# Tuning a minibinder against a Paenibacillus ATPase

The target was an AAA family ATPase from Paenibacillus, possibly a single domain of the full protein.

Target sequence: MFNNLRSEIENFYTSTADFMFVDGYSGTGKSLFAMHICEDINRVTIINSAVLTNVPSSGSEKEFIISLLRKMDLNPLRKTTLELEAQLLLTISQYLILVIDDSQNLLISNRLILKHFSLLSRVVDQTNIKVLYMGTLPFQSHIESMNIANINRRSIHYSLIA

Starting binder, a 66-residue helical miniprotein: MREEQMRRFRRLLEKAYATGSSEAVEEVKREFDAIMADPDLTKLEAQEFQRLQQQVGYEHEARQRQ

Structure prediction before any mutation:
């Protein structure tokens, strides 16, 4: 199951794509796999190259940025969303890959999805990072069906049940 | 082409893996920061420097298993 996904992630690293969207059934070990991918990369690099975070169930962009900064060992204090985004861009620019688990939490609304991709498009455009989303069904197919042109043209899509 | 920067960065990485010293690790970090600060560095080039870290790290692991 995960051998083909690992192979496709290797293709993602060398491609021009900025995003990769993965979904599969609940309970298939996606979160453990995401953790192992990040651990494997960080084990063999001196400068941390992978970071794993979650999409918060709240849908808050501010909470997403704060949570991500904490995964990079920062403790942001009483900052505006604009200040948090600036701190994120500075900090995440040294990473190769951002892995975002529980990505199905974006499916609360299409407005949240579009807001999230507005932020992450700025991140990938202003840094060197690639973004791997992992979520339960129907995350990947829902994002693909929205046909967001500036996202789909820059993306690889993978379903563990394909 | 960034060939000299790549060779220098590889040497610093190899030194850091070989010695394990905090001084050698800091030297890698300073060189990486200097490379990434170049306004002419392309995204593809930056990713190549990051992938070089992985390559050297895997090479080091392979040598440890001999």
């Amino acid at each position: 199951m995960f051998n083909n996904l690992r192979s496709e992630i290797e293709n993602f690293y060398t491609s021009t794509a900025d995003f990769m969207f993965v979904d599969g059934y609940s309970g298939t070990g996606k979160s453990l796999f995401a953790m192992h991918i990040c651990e494997d990369i960080n084990r063999v690099t001196i400068i941390n190259s992978a970071v794993l975070t979650n999409v918060p169930s709240s849908g808050s962009e501010k909470e997403f940025i704060i949570s991500l900064l904490r995964k990079m060992d920062l403790n942001p204090l009483r900052k505006t969303t604009l200040e948090l985004e600036a701190q994120l861009l500075l900090t995440i620019s040294q990473y190769l890959i951002l892995v975002i688990d529980d990505s199905q939490n974006l499916l609360i609304s299409n407005r949240l999805i579009l807001k999230h991709f507005s932020l992450l498009s700025r991140v990938v455009d202003q840094t060197n990072i690639k973004v791997l989303y992992m979520g339960t069904l129907p995350f990947q197919s829902h994002i693909e069906s929205m046909n967001i042109a500036n996202i789909n043209r820059r993306s690889i899509h993978y379903s563990l049940i394909a | 082409m960034r060939e000299e920067q790549m060779r220098r960065f590889r040497r610093l990485l190899e030194k850091a893996y070989a010695t394990g010293s905090s001084e050698a690790v800091e030297e890698v970090k300073r060189e990486f920061d200097a490379i990434m600060a170049d306004p002419d560095l392309t995204k593809l080039e930056a990713q190549e420097f990051q992938r070089l870290q992985q390559q050297v790290g895997y090479e080091h692991e392979a040598r440890q298993r001999q």

The site centered on the target's R43–I47 stretch and the nearby Q94, L96 and N128, faced mainly by the binder's third helix. All structures and binding outcomes here were computed, not measured. Each design was made from, and compared with, the best one so far, called the parent.

## 1. E61→S

The binder's E61, on helix 3, formed a salt bridge with target R43. Think of E61→S as a predicted downgrade to binding. The variant could not be placed reliably on the target, perhaps because short, neutral serine cannot replace that charge pair.

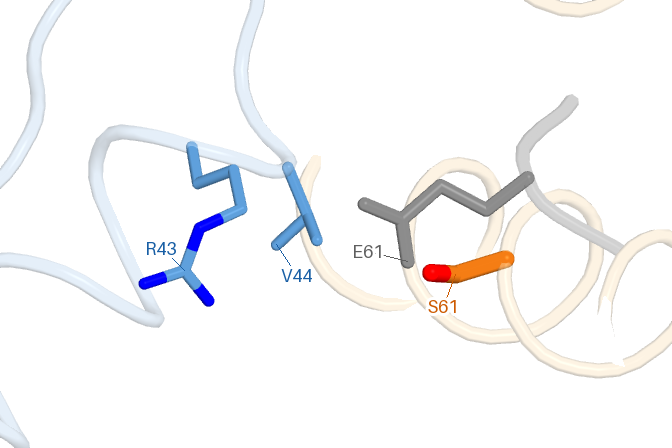
E61→S near target R43 and V44, with the old side chain gray, the new one orange and target residues blue. In every panel, a dashed line is a polar contact in that particular model; the discussion ignores those that don't recur across predictions.

## 2. L13→E and A16→P

Both helix 1 residues only grazed target I46. Scored against the parent, this design was predicted to bind worse, and its placement was uncertain. A charge beside isoleucine or a helix-breaking proline could each have been responsible.

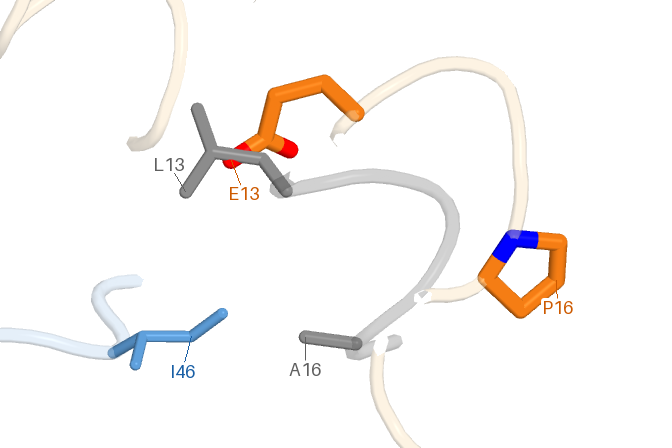
L13→E and A16→P near target I46, overlaid on the parent's pose.

## 3. Q50→R and Q53→N

On helix 3, Q50 touched target L96 and hydrogen-bonded to the Q94 backbone. Q53 lay against target T45 and I47, hydrogen-bonding to S49 and the I46 and I47 backbone. Together, the mutations had no clear effect on predicted binding.

R50 bonded to the target's S93 and T127 backbone instead, while N53, still an amide, kept most of glutamine's contacts. Gains and losses elsewhere may have canceled out.

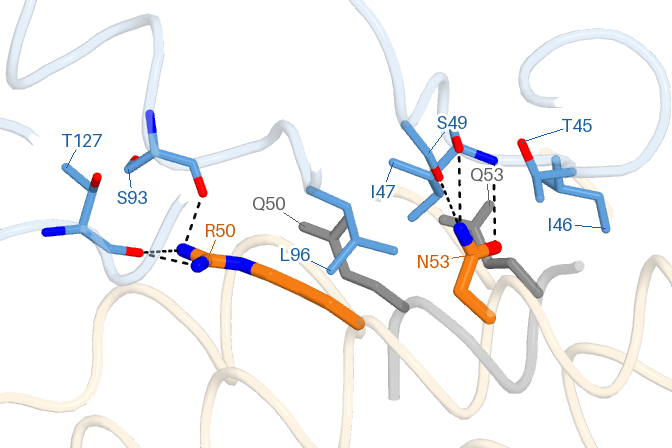
Q50→R and Q53→N with target T45–I47, S49, S93, L96 and T127.

## 4. F32→I

F32, on helix 2, rested against target I47 and Q94. The prediction for F32→I came back worse than the parent's. No dependable complex emerged, suggesting that a smaller, branched side chain could not fill the ring's place.

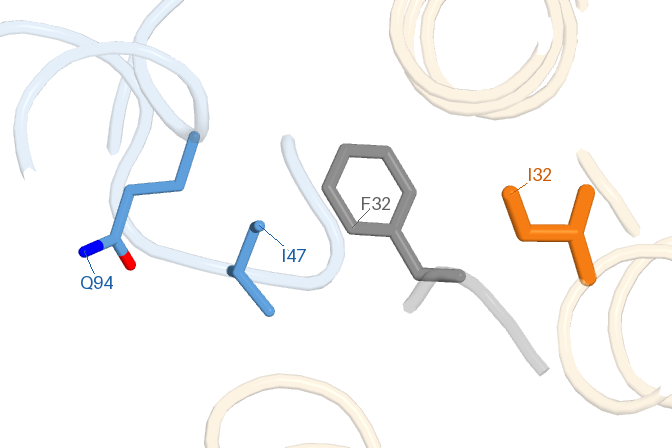
F32→I beside target I47 and Q94.

## 5. Y58→F

Y58, on helix 3, leaned on target V44. The outcome of Y58→F was no real change in predicted binding. Phenylalanine kept that contact, so the hydroxyl apparently contributed little.

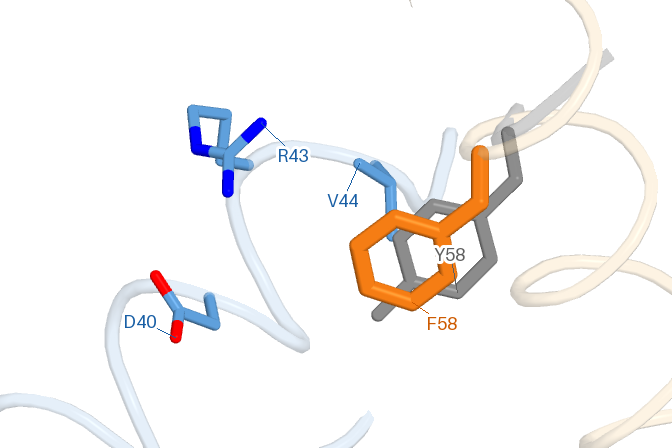
Y58→F near target D40, R43 and V44.

## 6. L13→E and F32→L

L13 sat at the edge of target I46, and F32 covered target I47 and Q94. This design's predicted affinity sank below the parent's, with no trustworthy binding mode. Each position had already appeared in a weaker design, so neither could be singled out.

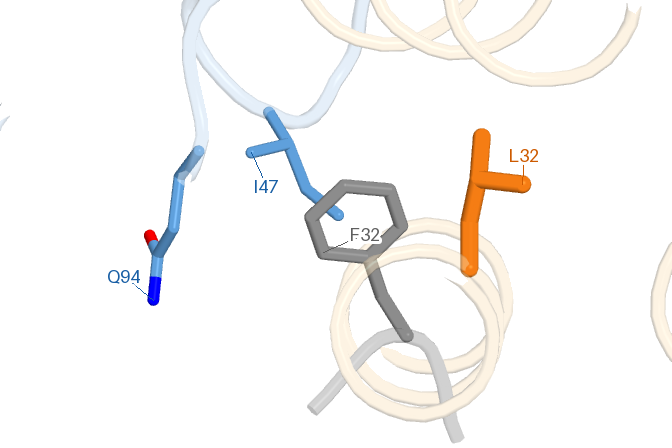
F32→L near target I47 and Q94, overlaid on the parent's pose.

## 7. Q53→A and Y58→I

Q53 hydrogen-bonded to the target loop around I47, and Y58 touched target V44. The pair amounted to a predicted downgrade, and the binder's position was unresolved. Alanine cannot make glutamine's side-chain hydrogen bonds, a plausible cause, though Y58→I may have contributed.

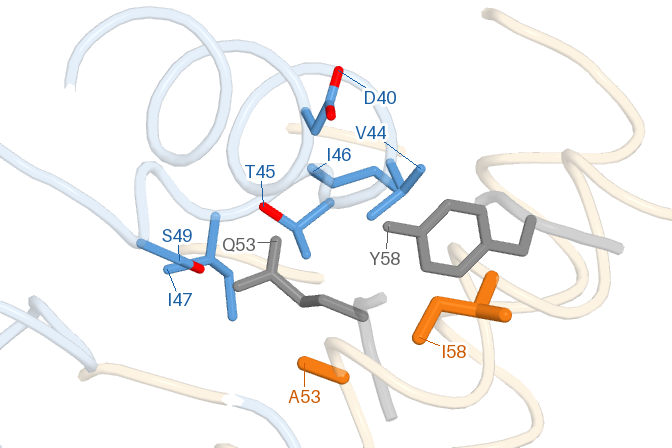
Q53→A and Y58→I with target V44–I47 and S49.

## 8. R51→L and Q54→L

On helix 3, R51 hydrogen-bonded to the backbone of target Y13, and Q54 touched target V44 and T45. Against the parent, this design's predicted binding was judged far better.

Both leucines nestled against target Y13 and L96, with L54 also contacting I41 and T45. Burying this largely hydrophobic patch under nonpolar side chains probably outweighed the lost hydrogen bond, although each leucine's share was unknown. Both mutations entered the new parent.

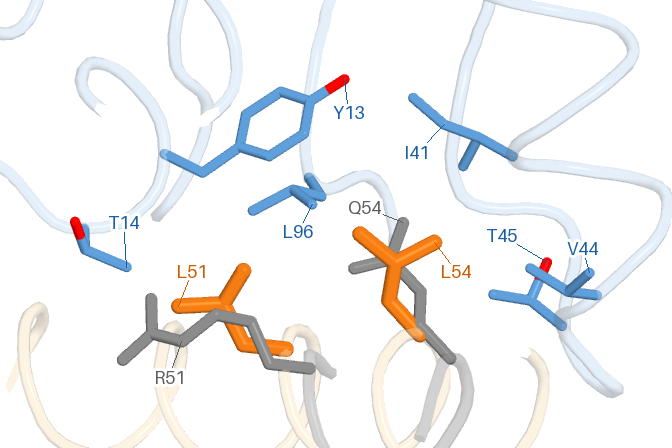
R51→L and Q54→L with target Y13, I41, V44, T45 and L96.

## 9. M36→R

M36, on helix 2, made only glancing contact with target N128. M36→R had essentially no effect on modeled binding. Arginine hydrogen-bonded to target S93 and touched Q94, but these additions did not translate into a gain, and the parent stayed.

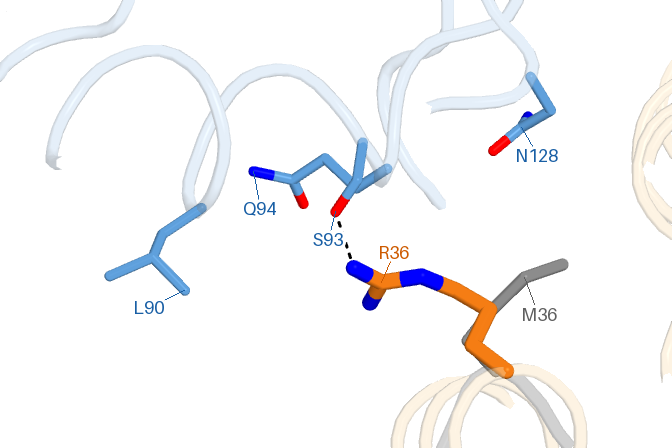
M36→R near target S93, Q94 and N128.

## 10. K43→D

The binder's K43, on helix 3, paired with target D18, hydrogen-bonded to the V124 backbone and touched N128, though it also lay near the like-charged R154. K43→D came out worse in the prediction.

Aspartate kept only the N128 contact, and nearby binder residues lost contacts too. A short acid presumably could not stand in for lysine's long, hydrogen-donating side chain.

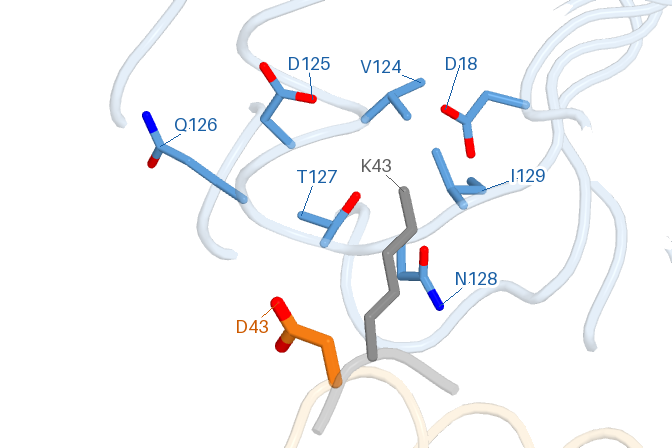
K43→D near target D18, V124 and N128.

## 11. Q53→I

Q53 hydrogen-bonded to target S49 and the backbone of I46 and I47. The outcome of Q53→I was a large loss of predicted binding, with no credible docked structure. Although this loop carries isoleucines, its backbone apparently needed a polar partner.

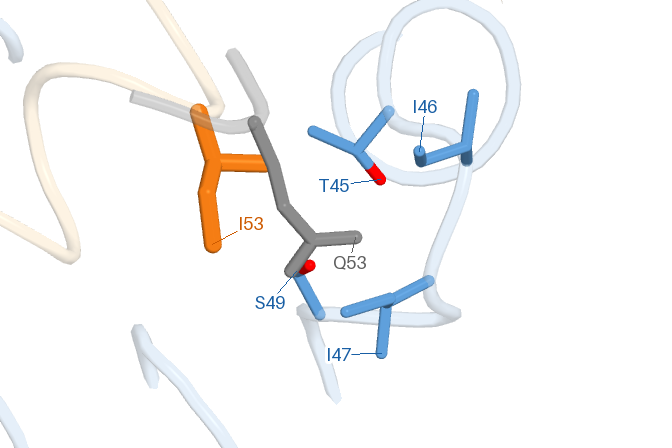
Q53→I beside target T45–I47 and S49.

## 12. K43→V

The binder's K43 reached target D18, V124 and N128. With valine there, predicted affinity fell below the parent's.

V43 lay against target Q126, T127 and N128 but lost the salt bridge and backbone hydrogen bond. Since a neutral replacement also fared worse, aspartate's negative charge was probably not the whole problem in design 10.

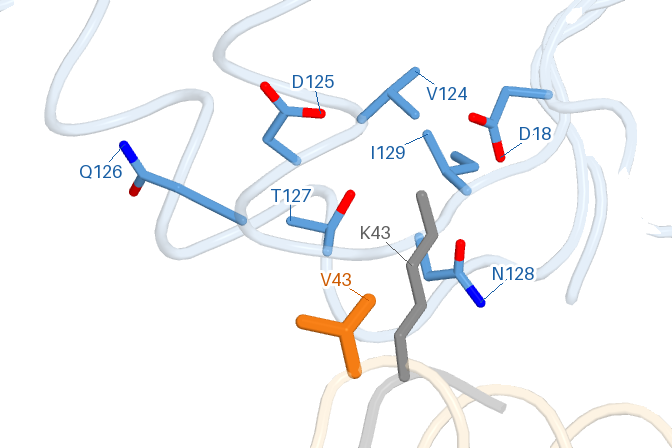
K43→V near target D18 and V124–N128.

## 13. F32→N

In this parent, F32 contacted target I47. Think of F32→N as a step down in modeled binding. Asparagine still touched I47, but a small polar group likely covered it less well than an aromatic ring.

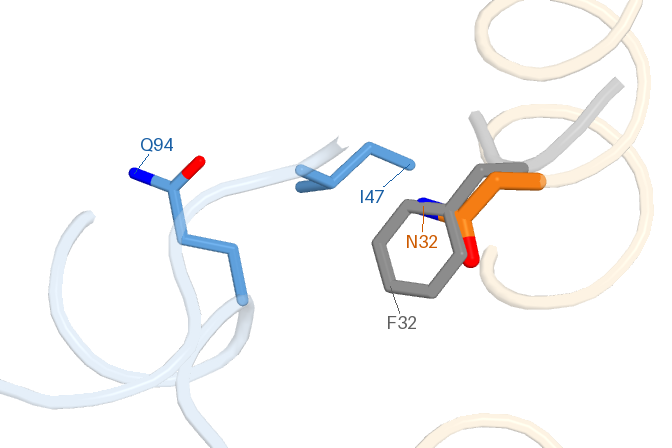
F32→N beside target I47 and Q94.

## 14. Y58→R

Y58 rested on target V44. Compared with the parent, the Y58→R variant was predicted to bind better.

Arginine formed a salt bridge with target E10, which neither tyrosine nor phenylalanine could offer. That charge pair likely explained the gain, and R58 was carried forward.

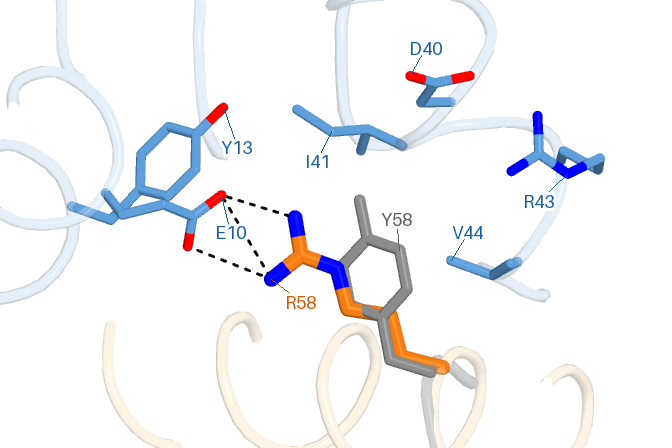
Y58→R with target E10, R43 and V44.

## 15. Q47→R and Q50→I

On helix 3, the binder's Q47 touched target N128 and bonded to its backbone. Q50 touched target L96 and bonded to the Q94 and Y95 backbone. The combination was favorable for predicted binding.

R47 lay along target L96 and K130, despite sharing the lysine's charge, while I50 gave up the hydrogen bonds and stayed on L96. Fuller burial of L96 may have paid for those costs. The mutations were not tested separately, and both joined the parent.

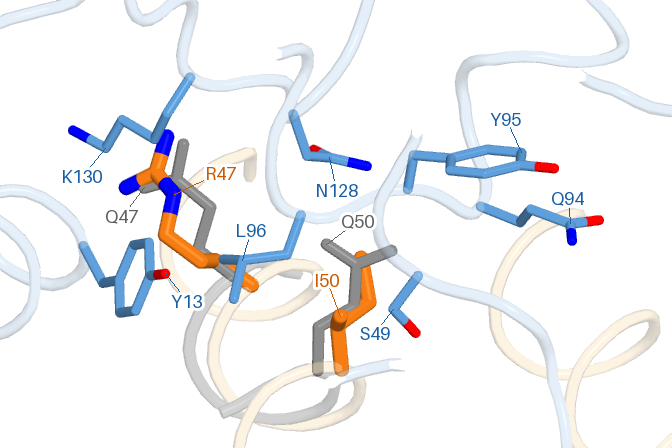
Q47→R and Q50→I with target Q94–L96, N128 and K130.

## 16. V25→K

V25, on helix 2, scarcely reached target I46. The prediction rated V25→K equivalent to the parent. Lysine did contact I46, but apparently added too little to matter, and it was not kept.

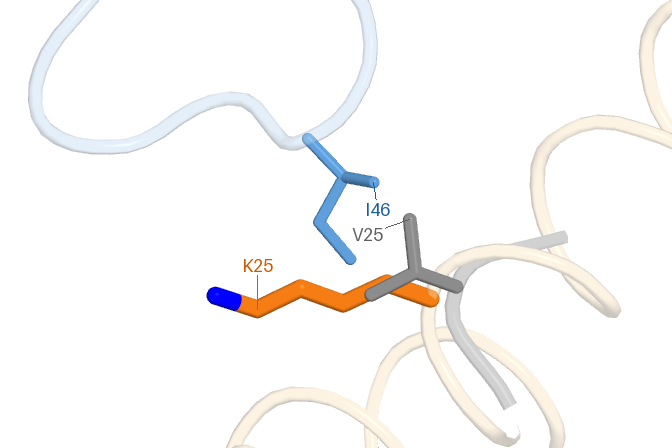
V25→K near target I46.

## 17. L13→I

The binder's L13 only brushed target I46. The outcome of L13→I was a gain in predicted binding.

Isoleucine settled against I46, suggesting that its branching fitted better. Elsewhere, R58 gained contact with target V44 as Y17 lost side-chain packing there. This design became the parent.

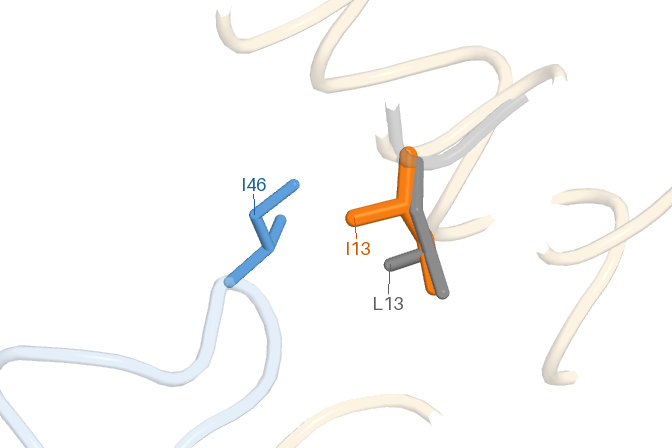
L13→I beside target I46.

## 18. R2→K and Q53→K

R2, near the binder's N-terminus, had no lasting target contact, whereas Q53 gripped the target's T45–S49 loop. Predicted affinity dropped far below the parent's.

K2 also stayed clear of the target. K53 kept the S49 hydrogen bond but traded the I46 and I47 backbone bonds for one to Q94, and the binder's I13 and F32 lost their hold on the loop. Position 53 was the likelier cause: lysine only donates hydrogen bonds, while an amide also accepts them.

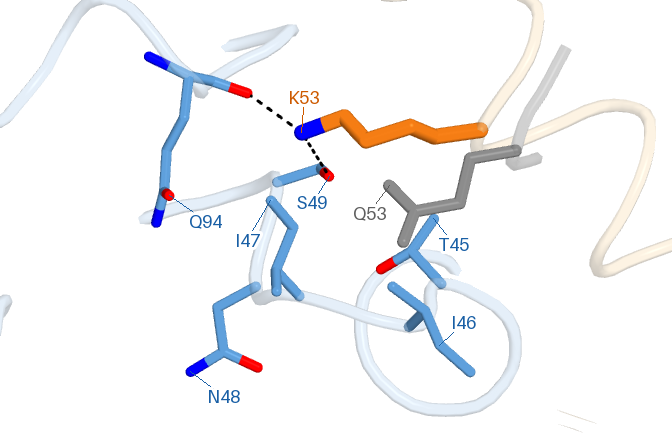
Q53→K with target T45–S49 and Q94.

## 19. Y17→L and F32→Y

Y17, on helix 1, touched target I46 and hydrogen-bonded to the V44 backbone. F32 lay on target I47 and Q94. Taken together, the mutations were a predicted downgrade.

Y32 kept its packing and added a bond to the target's Q94 backbone. L17 still touched I46 but lost the V44 bond, and the binder's I13 slipped off I46. The missing Y17 hydroxyl was a plausible cause, though neither mutation was isolated.

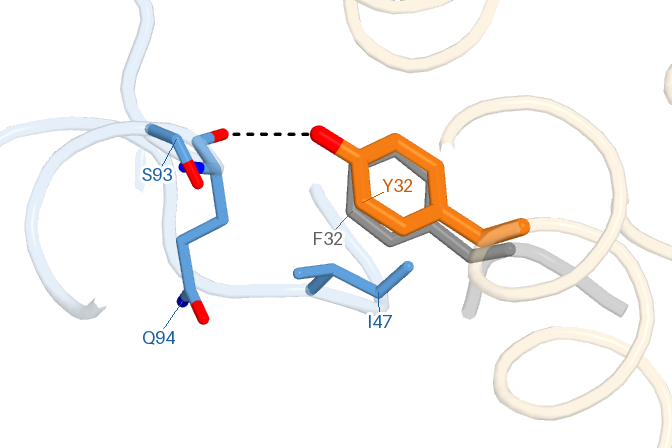
F32→Y beside target I47, S93 and Q94.

## What this target wants from a binder

Design 17 was the best overall, combining L13→I, Q47→R, Q50→I, R51→L, Q54→L and Y58→R. It was predicted to bind far better than the start, with a confidently modeled interface.

Final sequence: MREEQMRRFRRLIEKAYATGSSEAVEEVKREFDAIMADPDLTKLEAREFILLQLQVGREHEARQRQ

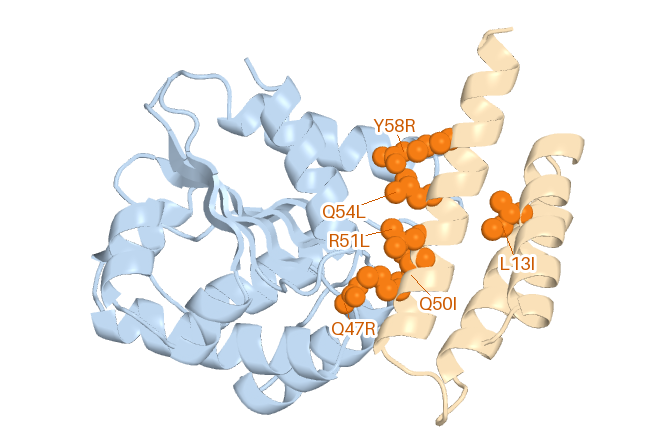
The final complex, with the target pale blue, the binder pale orange and the mutated side chains as orange spheres.

The predictions favored a hydrophobic face on helix 3, with the binder's I50, L51 and L54 covering target L96, I41 and T45, and R47 alongside. They also favored nonpolar cover for target I46 and I47, supplied by the binder's I13, Y17, V28 and F32.

Polar groups were preferred where they had specific partners: an amide at binder position 53 for the target's I46–S49 loop, lysine at 43 for the V124 backbone, arginine at 58 for E10 and glutamate at 61 for R43. Y17's bond to the target's V44 backbone may also be worth keeping.

The predictions argued against removing the amide at 53, shortening K43 or E61, or shrinking F32. Glutamate at 13 and proline at 16 appeared only in weaker combinations, and extra contacts from positions 25 and 36 brought no predicted benefit.